The surface this binder covers on its target, a bacterial DUF4262 domain-containing protein, is a patch of helices and loops where hydrophobic side chains lie among charged ones. The binder, a 64-residue miniprotein, meets it mainly with its second helix and third strand.

Target sequence: MNTDHPHDCPTQDALINTTKLNIEKHGLQIIGISATDYLPSFSYSIGLYESYQHPEIICFGLPTDLAHTIINDVANLIKNGETIALNQEYGDQIFKETRAQFLHVDVKNIEDYFGAALNYYQHDNFSALQLVWADRNNKLPWEDGFEEKLIYDQPLLDRNADFKFREAKNLGIFTTRQWLEHNQNLTCCS

Starting binder: MSEKHEKVLRELLEKYPENSVLIRYLILKVEREPVEIILIIPEGNKIGAIVIKADGKTQIFRVE

Backbone model:
């Protein structure tokens, strides 16, 4: 086993095959992306579009184990026939005594965040919704009083997703596209 | 049984407000499902993980 091999990512074919099997078995695959210097952690689904004609689900800034469980919980609602509504309160369905809403994902953000979904579908005609969660004072990121330190944990994908990275050694602004081109999208081998 | 687990989770919420989203998810989970075991795994003076046993299955929620 080569632990020093520069190719830690799965091969393109291996990822496609795993994704296909999980979609066939469970209706979706969940991709978790660990936080970096430039981006908070995020997780998203592949397969809700194909299996249920429903937008994919993405969320940011949560531990990967939690995000995986939450996306599965949302997928179970979809499997049972629910269509997730935009700009509606879902808090008490997901978190005790707090708020959550879903926003649409602007199509210009699909290429920057949904790399494995693009690789699986071979097109970008699927849609997506972003689960957005509230701070400890029950403020959503667009509301007055939202905790300033959390604003970079949840880039809002219904708009331009350019943002400063959370723990950056440089205080400049990096787009998700710049980060993905140099760090994440280029690390997957073919 | 859920009342005991909820009490533990609410004490945890007070002590570790930085983990509030995870803990609030788990409070709702113990209200809805019969959770058998909650185990808190420390990492220094922080939470490293929370382990939940429910319906004969174990879930691990690592704090990143």
């Amino acid at each position: 086993m080569n632990t020093d091999h520069p190719h830690d990512c799965p091969t393109q074919d291996a990822l496609i095959n795993t994704t296909k099997l999980n979609i066939e078995k469970h209706g979706l695959q969940i991709i978790g992306i660990s936080a970096t210097d430039y981006l908070p952690s995020f997780s998203y689904s592949i397969g809700l579009y194909e299996s249920y004609q429903h937008p994919e689900i993405i969320c940011f800034g949560l531990p990967t184990d939690l995000a995986h469980t939450i996306i599965n919980d949302v997928a179970n609602l979809i499997k049972n026939g629910e269509t997730i509504a935009l700009n509606q309160e879902y808090g008490d369905q997901i978190f005790k005594e707090t708020r959550a809403q879903f926003l649409h994902v602007d199509v210009k953000n699909i290429e920057d965040y949904f790399g494995a979904a693009l690789n699986y579908y071979q097109h970008d005609n699927f849609s997506a919704l972003q689960l957005v969660w509230a701070d400890r004072n029950n403020k959503l990121p667009w509301e007055d009083g939202f905790e300033e330190k959390l604003i970079y944990d949840q880039p809002l994908l219904d708009r331009n997703a350019d943002f400063k990275f959370r723990e950056a050694k440089n205080l400049g602004i990096f787009t998700t596209r710049q980060w993905l081109e140099h760090n994440q999208n280029l690390t997957c081998c073919s | 049984m859920s009342e005991k687990h909820e009490k533990v989770l609410r004490e945890l919420l007070e002590k570790y407000p930085e983990n509030s989203v995870l803990i609030r998810y788990l409070i709702l989970k113990v209200e809805r499902e019969p959770v058998e075991i909650i185990l808190i795994i420390p990492e220094g003076n922080k939470i490293g993980a929370i382990v939940i046993k429910a319906d004969g299955k174990t879930q691990i929620f690592r704090v990143e």

Every structure and outcome here comes from a model's predictions, not from experiment. Each design makes one or more swaps in the current lead, initially the starting binder, and is compared with it.

Does the I27L design lose affinity for the target?

Prediction: No, it gains a great deal and becomes the current lead. On the binder's second helix, Leu27 rests against target Lys96, as isoleucine does. Binder Arg10 no longer sits near that lysine's like charge, while binder Glu31 loses its packing there and Glu64 loses a hydrogen bond to target Thr64. Less repulsion and leucine's greater comfort in a helix may explain the gain.

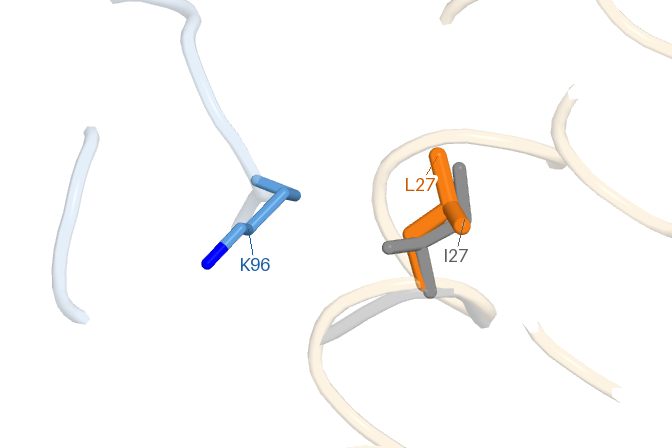
I27L beside target Lys96, with the old side chain gray, the new one orange and target residues blue. Dashes in these pictures mark polar contacts in a single prediction; the text follows the consensus of the predictions, so the two can differ.

Is Y25T+L28Y+Q59I a gain, a loss or neutral for binding?

Prediction: A large loss, with no reliable bound structure. In the current lead, Tyr25 lies across target Leu66, Thr69, Ile70, Ile94 and Phe95 and hydrogen-bonds to Asp73. Binder Leu28 fits against the target stretch from Gln93 to Lys96, while binder Gln59 only grazes target Thr69. Threonine may be too small and tyrosine too bulky for their new sites, but the swaps cannot be judged separately.

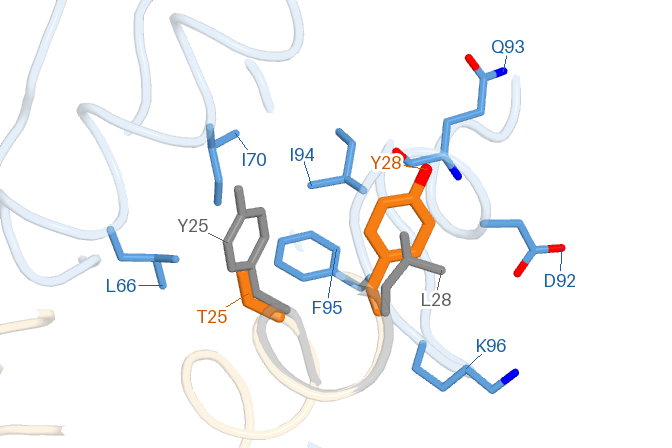
Y25T+L28Y overlaid on the earlier pose, near target Leu66, Ile70 and Asp92 through Lys96.

Is R24V a gain-of-affinity swap?

Prediction: No, it sharply reduces affinity, and the model cannot place the binder with confidence. Arg24, on the binder's second helix, hydrogen-bonds to the backbone of target Lys96, leans on Lys96 and Thr98, and forms a salt bridge with Glu97. Valine has neither the reach nor the charge, which probably accounts for the loss.

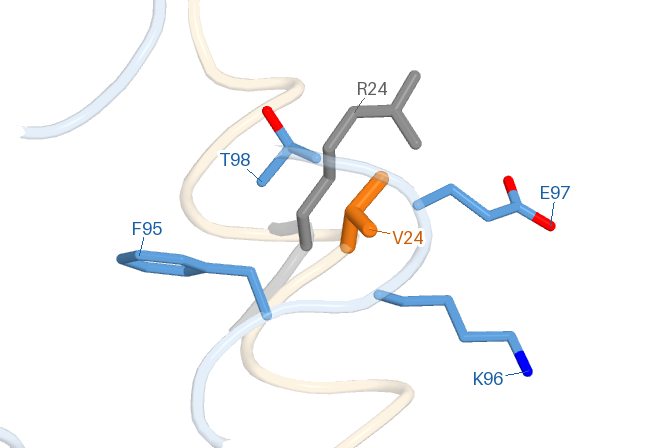
R24V overlaid on the earlier pose, beside target Phe95 through Thr98.

How, does L27G change binding?

Prediction: It erodes binding severely, leaving no dependable pose. Glycine has no side chain to lay against target Lys96, and its flexibility may also loosen the binder's main contact helix.

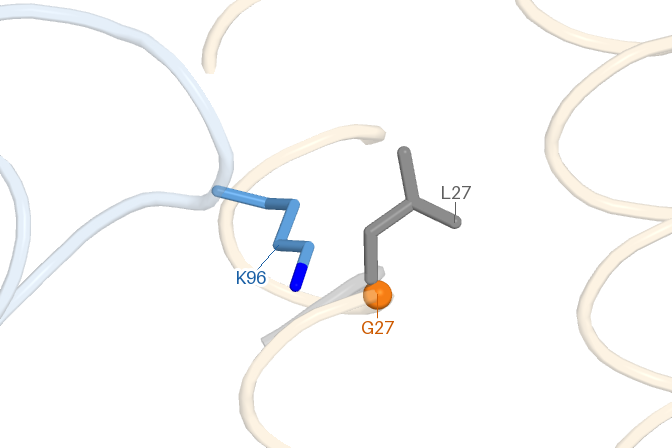
L27G overlaid on the earlier pose, beside target Lys96.

Could I60Y cost the binder some of its grip?

Prediction: Yes, the grip loosens. This position on the binder's third strand only brushes target Asp65 with either side chain, so the contacts do not explain the loss.

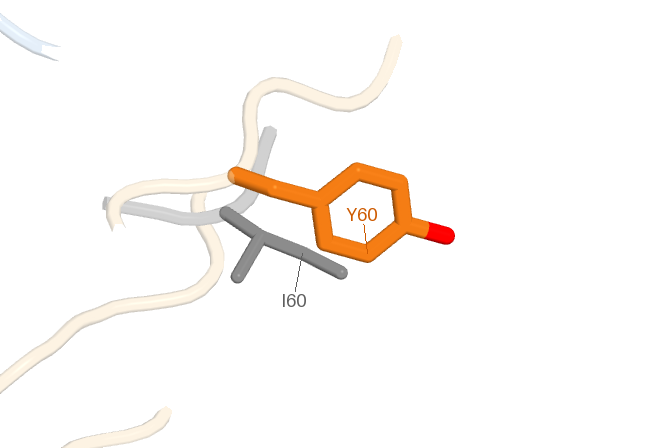
I60Y, with no target residue close enough to draw.

Does V21Y+L28F+E64F lose affinity?

Prediction: Yes, a great deal, and no convincing complex emerges. Binder Val21 nestles against target Leu62, Phe95 and Trp133, and binder Leu28 is also closely packed, so larger rings may crowd either site. The binder's terminal Glu64 only skims target Pro63 and Thr64. No single swap can be blamed.

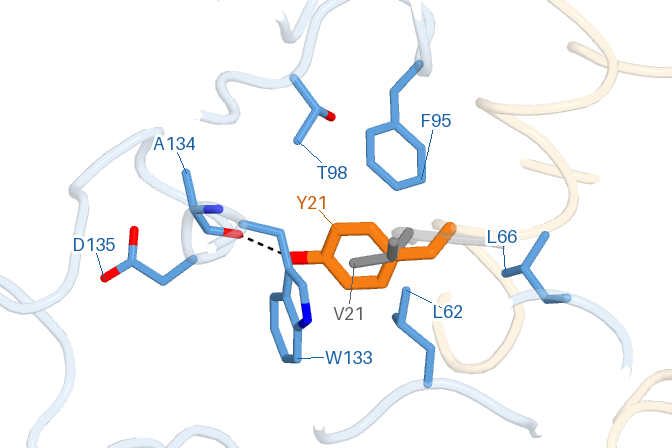
V21Y near target Leu62, Leu66, Phe95 and Trp133.

Should R24Q+L28Q+E64R be labelled gain, loss or neutral?

Prediction: Loss, and a large one, with the binder's placement uncertain. Gln24 cannot form arginine's salt bridge to target Glu97, and Gln28 brings a polar amide to hydrophobic target Ile94 and Phe95. Either could matter, as could reversing the charge at the binder's tip.

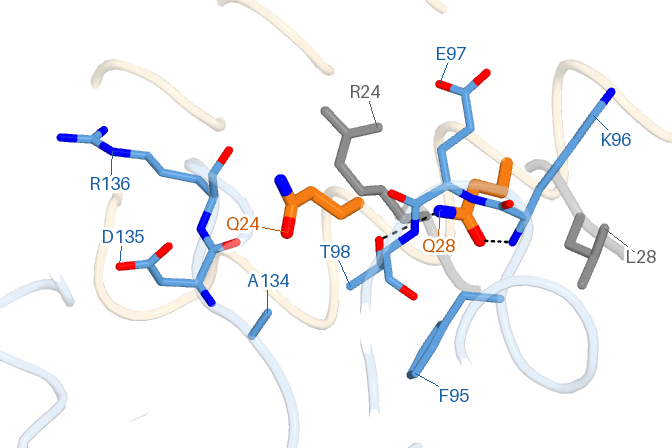
R24Q+L28Q near target Phe95 through Thr98 and Ala134 through Arg136.

Does P17S+R24H+Y25F bring a gain of affinity?

Prediction: No, affinity falls steeply and the binder shifts. Ser17, in a binder loop, trades proline's packing on target Arg136 for a hydrogen bond. Binder His24 keeps the backbone hydrogen bonds to target Lys96 but lacks the Glu97 salt bridge. Binder Phe25 loses touch with target Ile94 and has no hydroxyl for Asp73. The missing polar links are plausible causes, though neither is tested alone here.

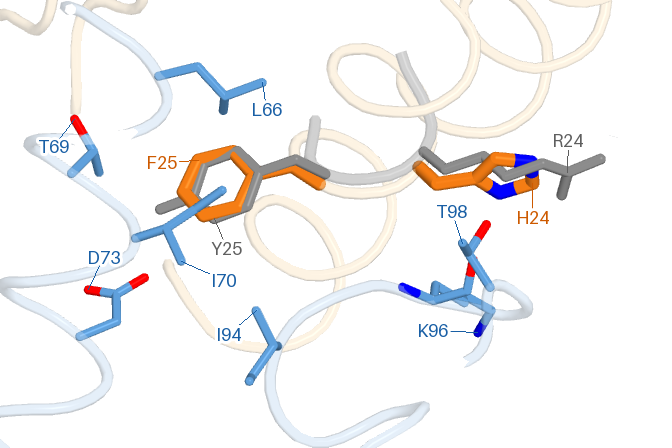
R24H+Y25F near target Leu66, Ile70, Asp73, Ile94 and Lys96.

What does V8K do to binding?

Prediction: It boosts binding, and this design becomes the current lead. Neither side chain at this site on the binder's first helix makes lasting contact with the target, although binder Glu64 now packs against target Thr64 and hydrogen-bonds to its backbone. The effect is presumably indirect, perhaps because lysine favors a helix more than valine does.

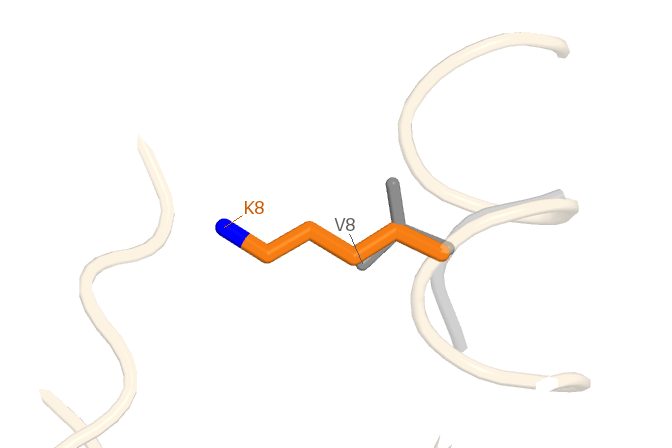
V8K, with no target residue close enough to draw.

Might L39E weaken the binder's hold?

Prediction: No, the hold stays about as before, and the swap is not kept. This position on the binder's first strand has no persistent target contact with either side chain. Binder Glu64 stops packing on target Thr64, at no evident cost.

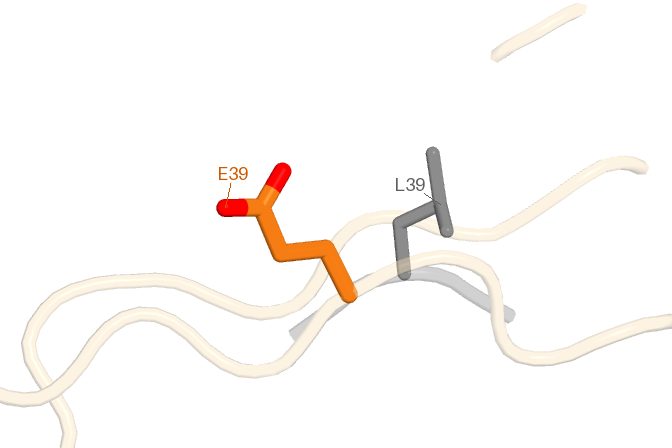
L39E, with no target residue near enough to show.

Does R10E+Y25F+L27I give up affinity?

Prediction: Yes, a large amount. Binder Glu10 forfeits arginine's salt bridge to target Glu97. Binder Phe25 keeps tyrosine's packing but not its hydrogen bond to target Asp73. Binder Ile27 still touches target Lys96, and binder Glu31 packs there again, but this reverses an earlier favorable swap. All three changes could contribute.

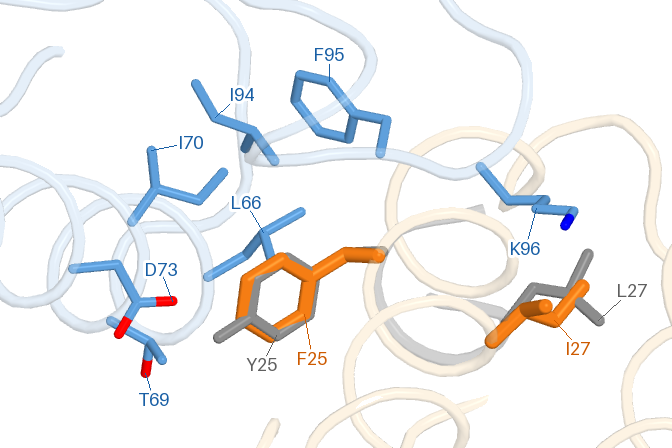
Y25F+L27I near target Leu66, Ile70, Asp73 and Ile94 through Lys96.

Is I37A+L39E+N45D a gain, a loss or neutral?

Prediction: A gain, making this the current lead. Binder positions 37 and 39, on the first strand, and 45, in a loop, make no sustained target contact before or after, so the interface offers no explanation. L39E alone is neutral, which points to the other swaps or to the combination.

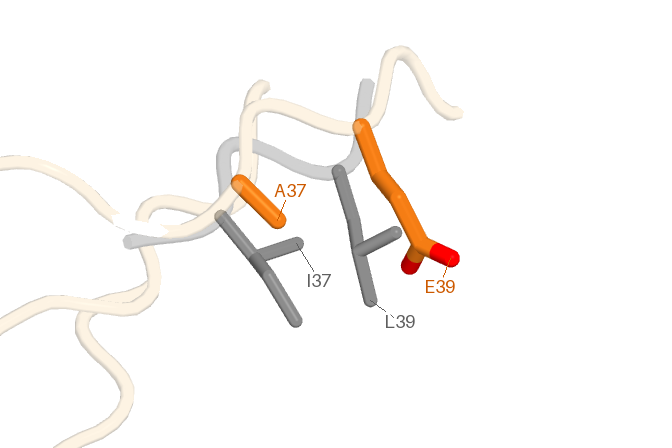
I37A+L39E, with no target residue close enough to draw.

Is V21A a swap that improves affinity?

Prediction: No, affinity is essentially unchanged, and the current lead stays. Binder Ala21 still touches target Trp133 but no longer reaches Leu62 or Phe95, and binder Arg24 loses its packing on target Thr98. Those contacts appear dispensable here.

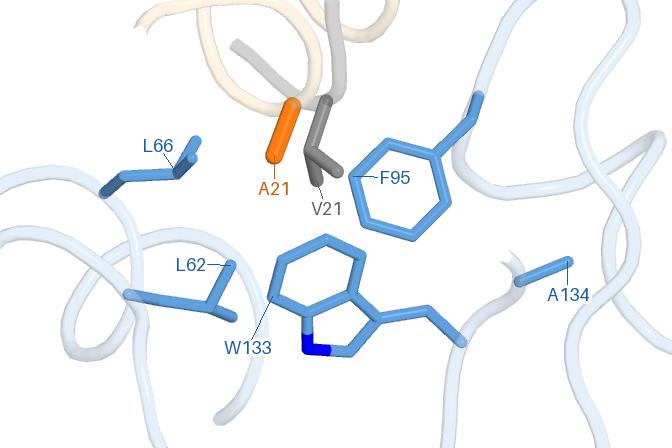
V21A near target Leu62, Leu66, Phe95, Trp133 and Ala134.

How does L22A+R24L+E31D affect binding?

Prediction: It erodes binding badly, and no trustworthy pose remains. In the current lead, Leu22 packs on target Leu66, Arg24 pairs with target Glu97, and Glu31 pairs with target Lys96. The swaps shorten all three side chains and remove the charge at 24. The result fits the other losses involving binder Arg24 without isolating it.

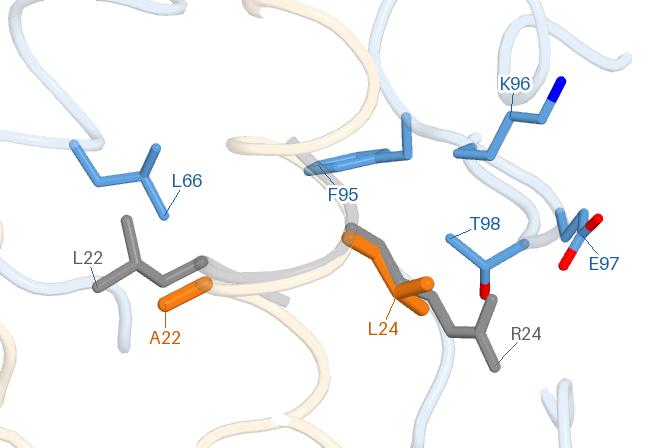
L22A+R24L overlaid on the earlier pose, near target Leu66 and Phe95 through Thr98.

Could E64Q loosen the grip?

Prediction: No, it stays much the same, and the swap is not kept. Binder Glu64 only grazes target Pro63 and Thr64, and glutamine makes no lasting contact, so this terminal charge seems to add little.

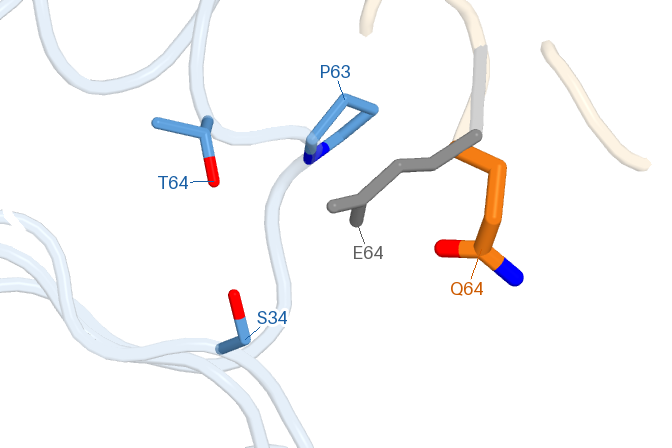
E64Q near target Ser34, Pro63 and Thr64.

The best design overall carries V8K+I27L+I37A+L39E+N45D. It is predicted to bind far better than the starting binder, with a confidently modelled interface.

Final binder: MSEKHEKKLRELLEKYPENSVLIRYLLLKVEREPVEAIEIIPEGDKIGAIVIKADGKTQIFRVE

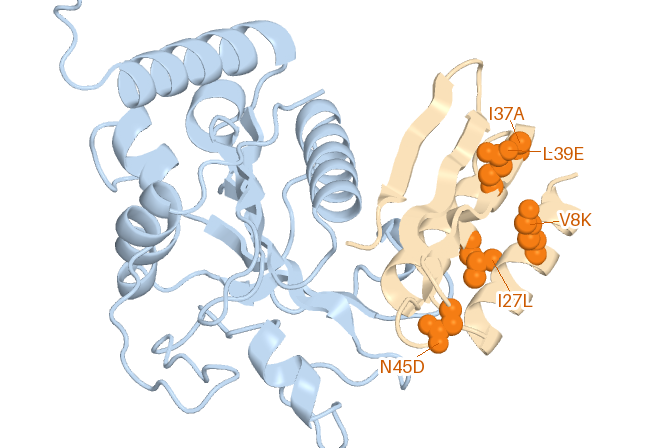
The final complex, with the target pale blue, the binder pale orange and side chains that differ from the start as orange spheres.

For this target, the predictions favor a helix that covers hydrophobic ground while meeting the charges around it. The clearest single-swap evidence supports long, positive Arg24 reaching target Glu97, and Leu27, ahead of isoleucine or glycine, against target Lys96. They also favor binder Tyr25, with its ring over target Leu66, Ile70 and Phe95 and its hydroxyl at Asp73, and binder Leu28 against target Ile94 and Phe95, though both are changed only alongside other swaps.

Around this core, the modelled interface pairs binder Arg10 with target Glu97, binder Glu31 with target Lys96, and binder Arg32 with the backbone of target Asp92. Binder Leu22 and Phe61 cover target Leu66, and binder Arg62 pairs with target Asp65. Binder position 21 accepts valine or alanine, position 64 accepts glutamate or glutamine, and swaps away from the interface can help. The predictions disfavor replacing Arg24, putting glycine at 27 or tyrosine at 60, and combinations that remove the Tyr25 hydroxyl, put an aromatic ring at 21, or make 28 aromatic or polar.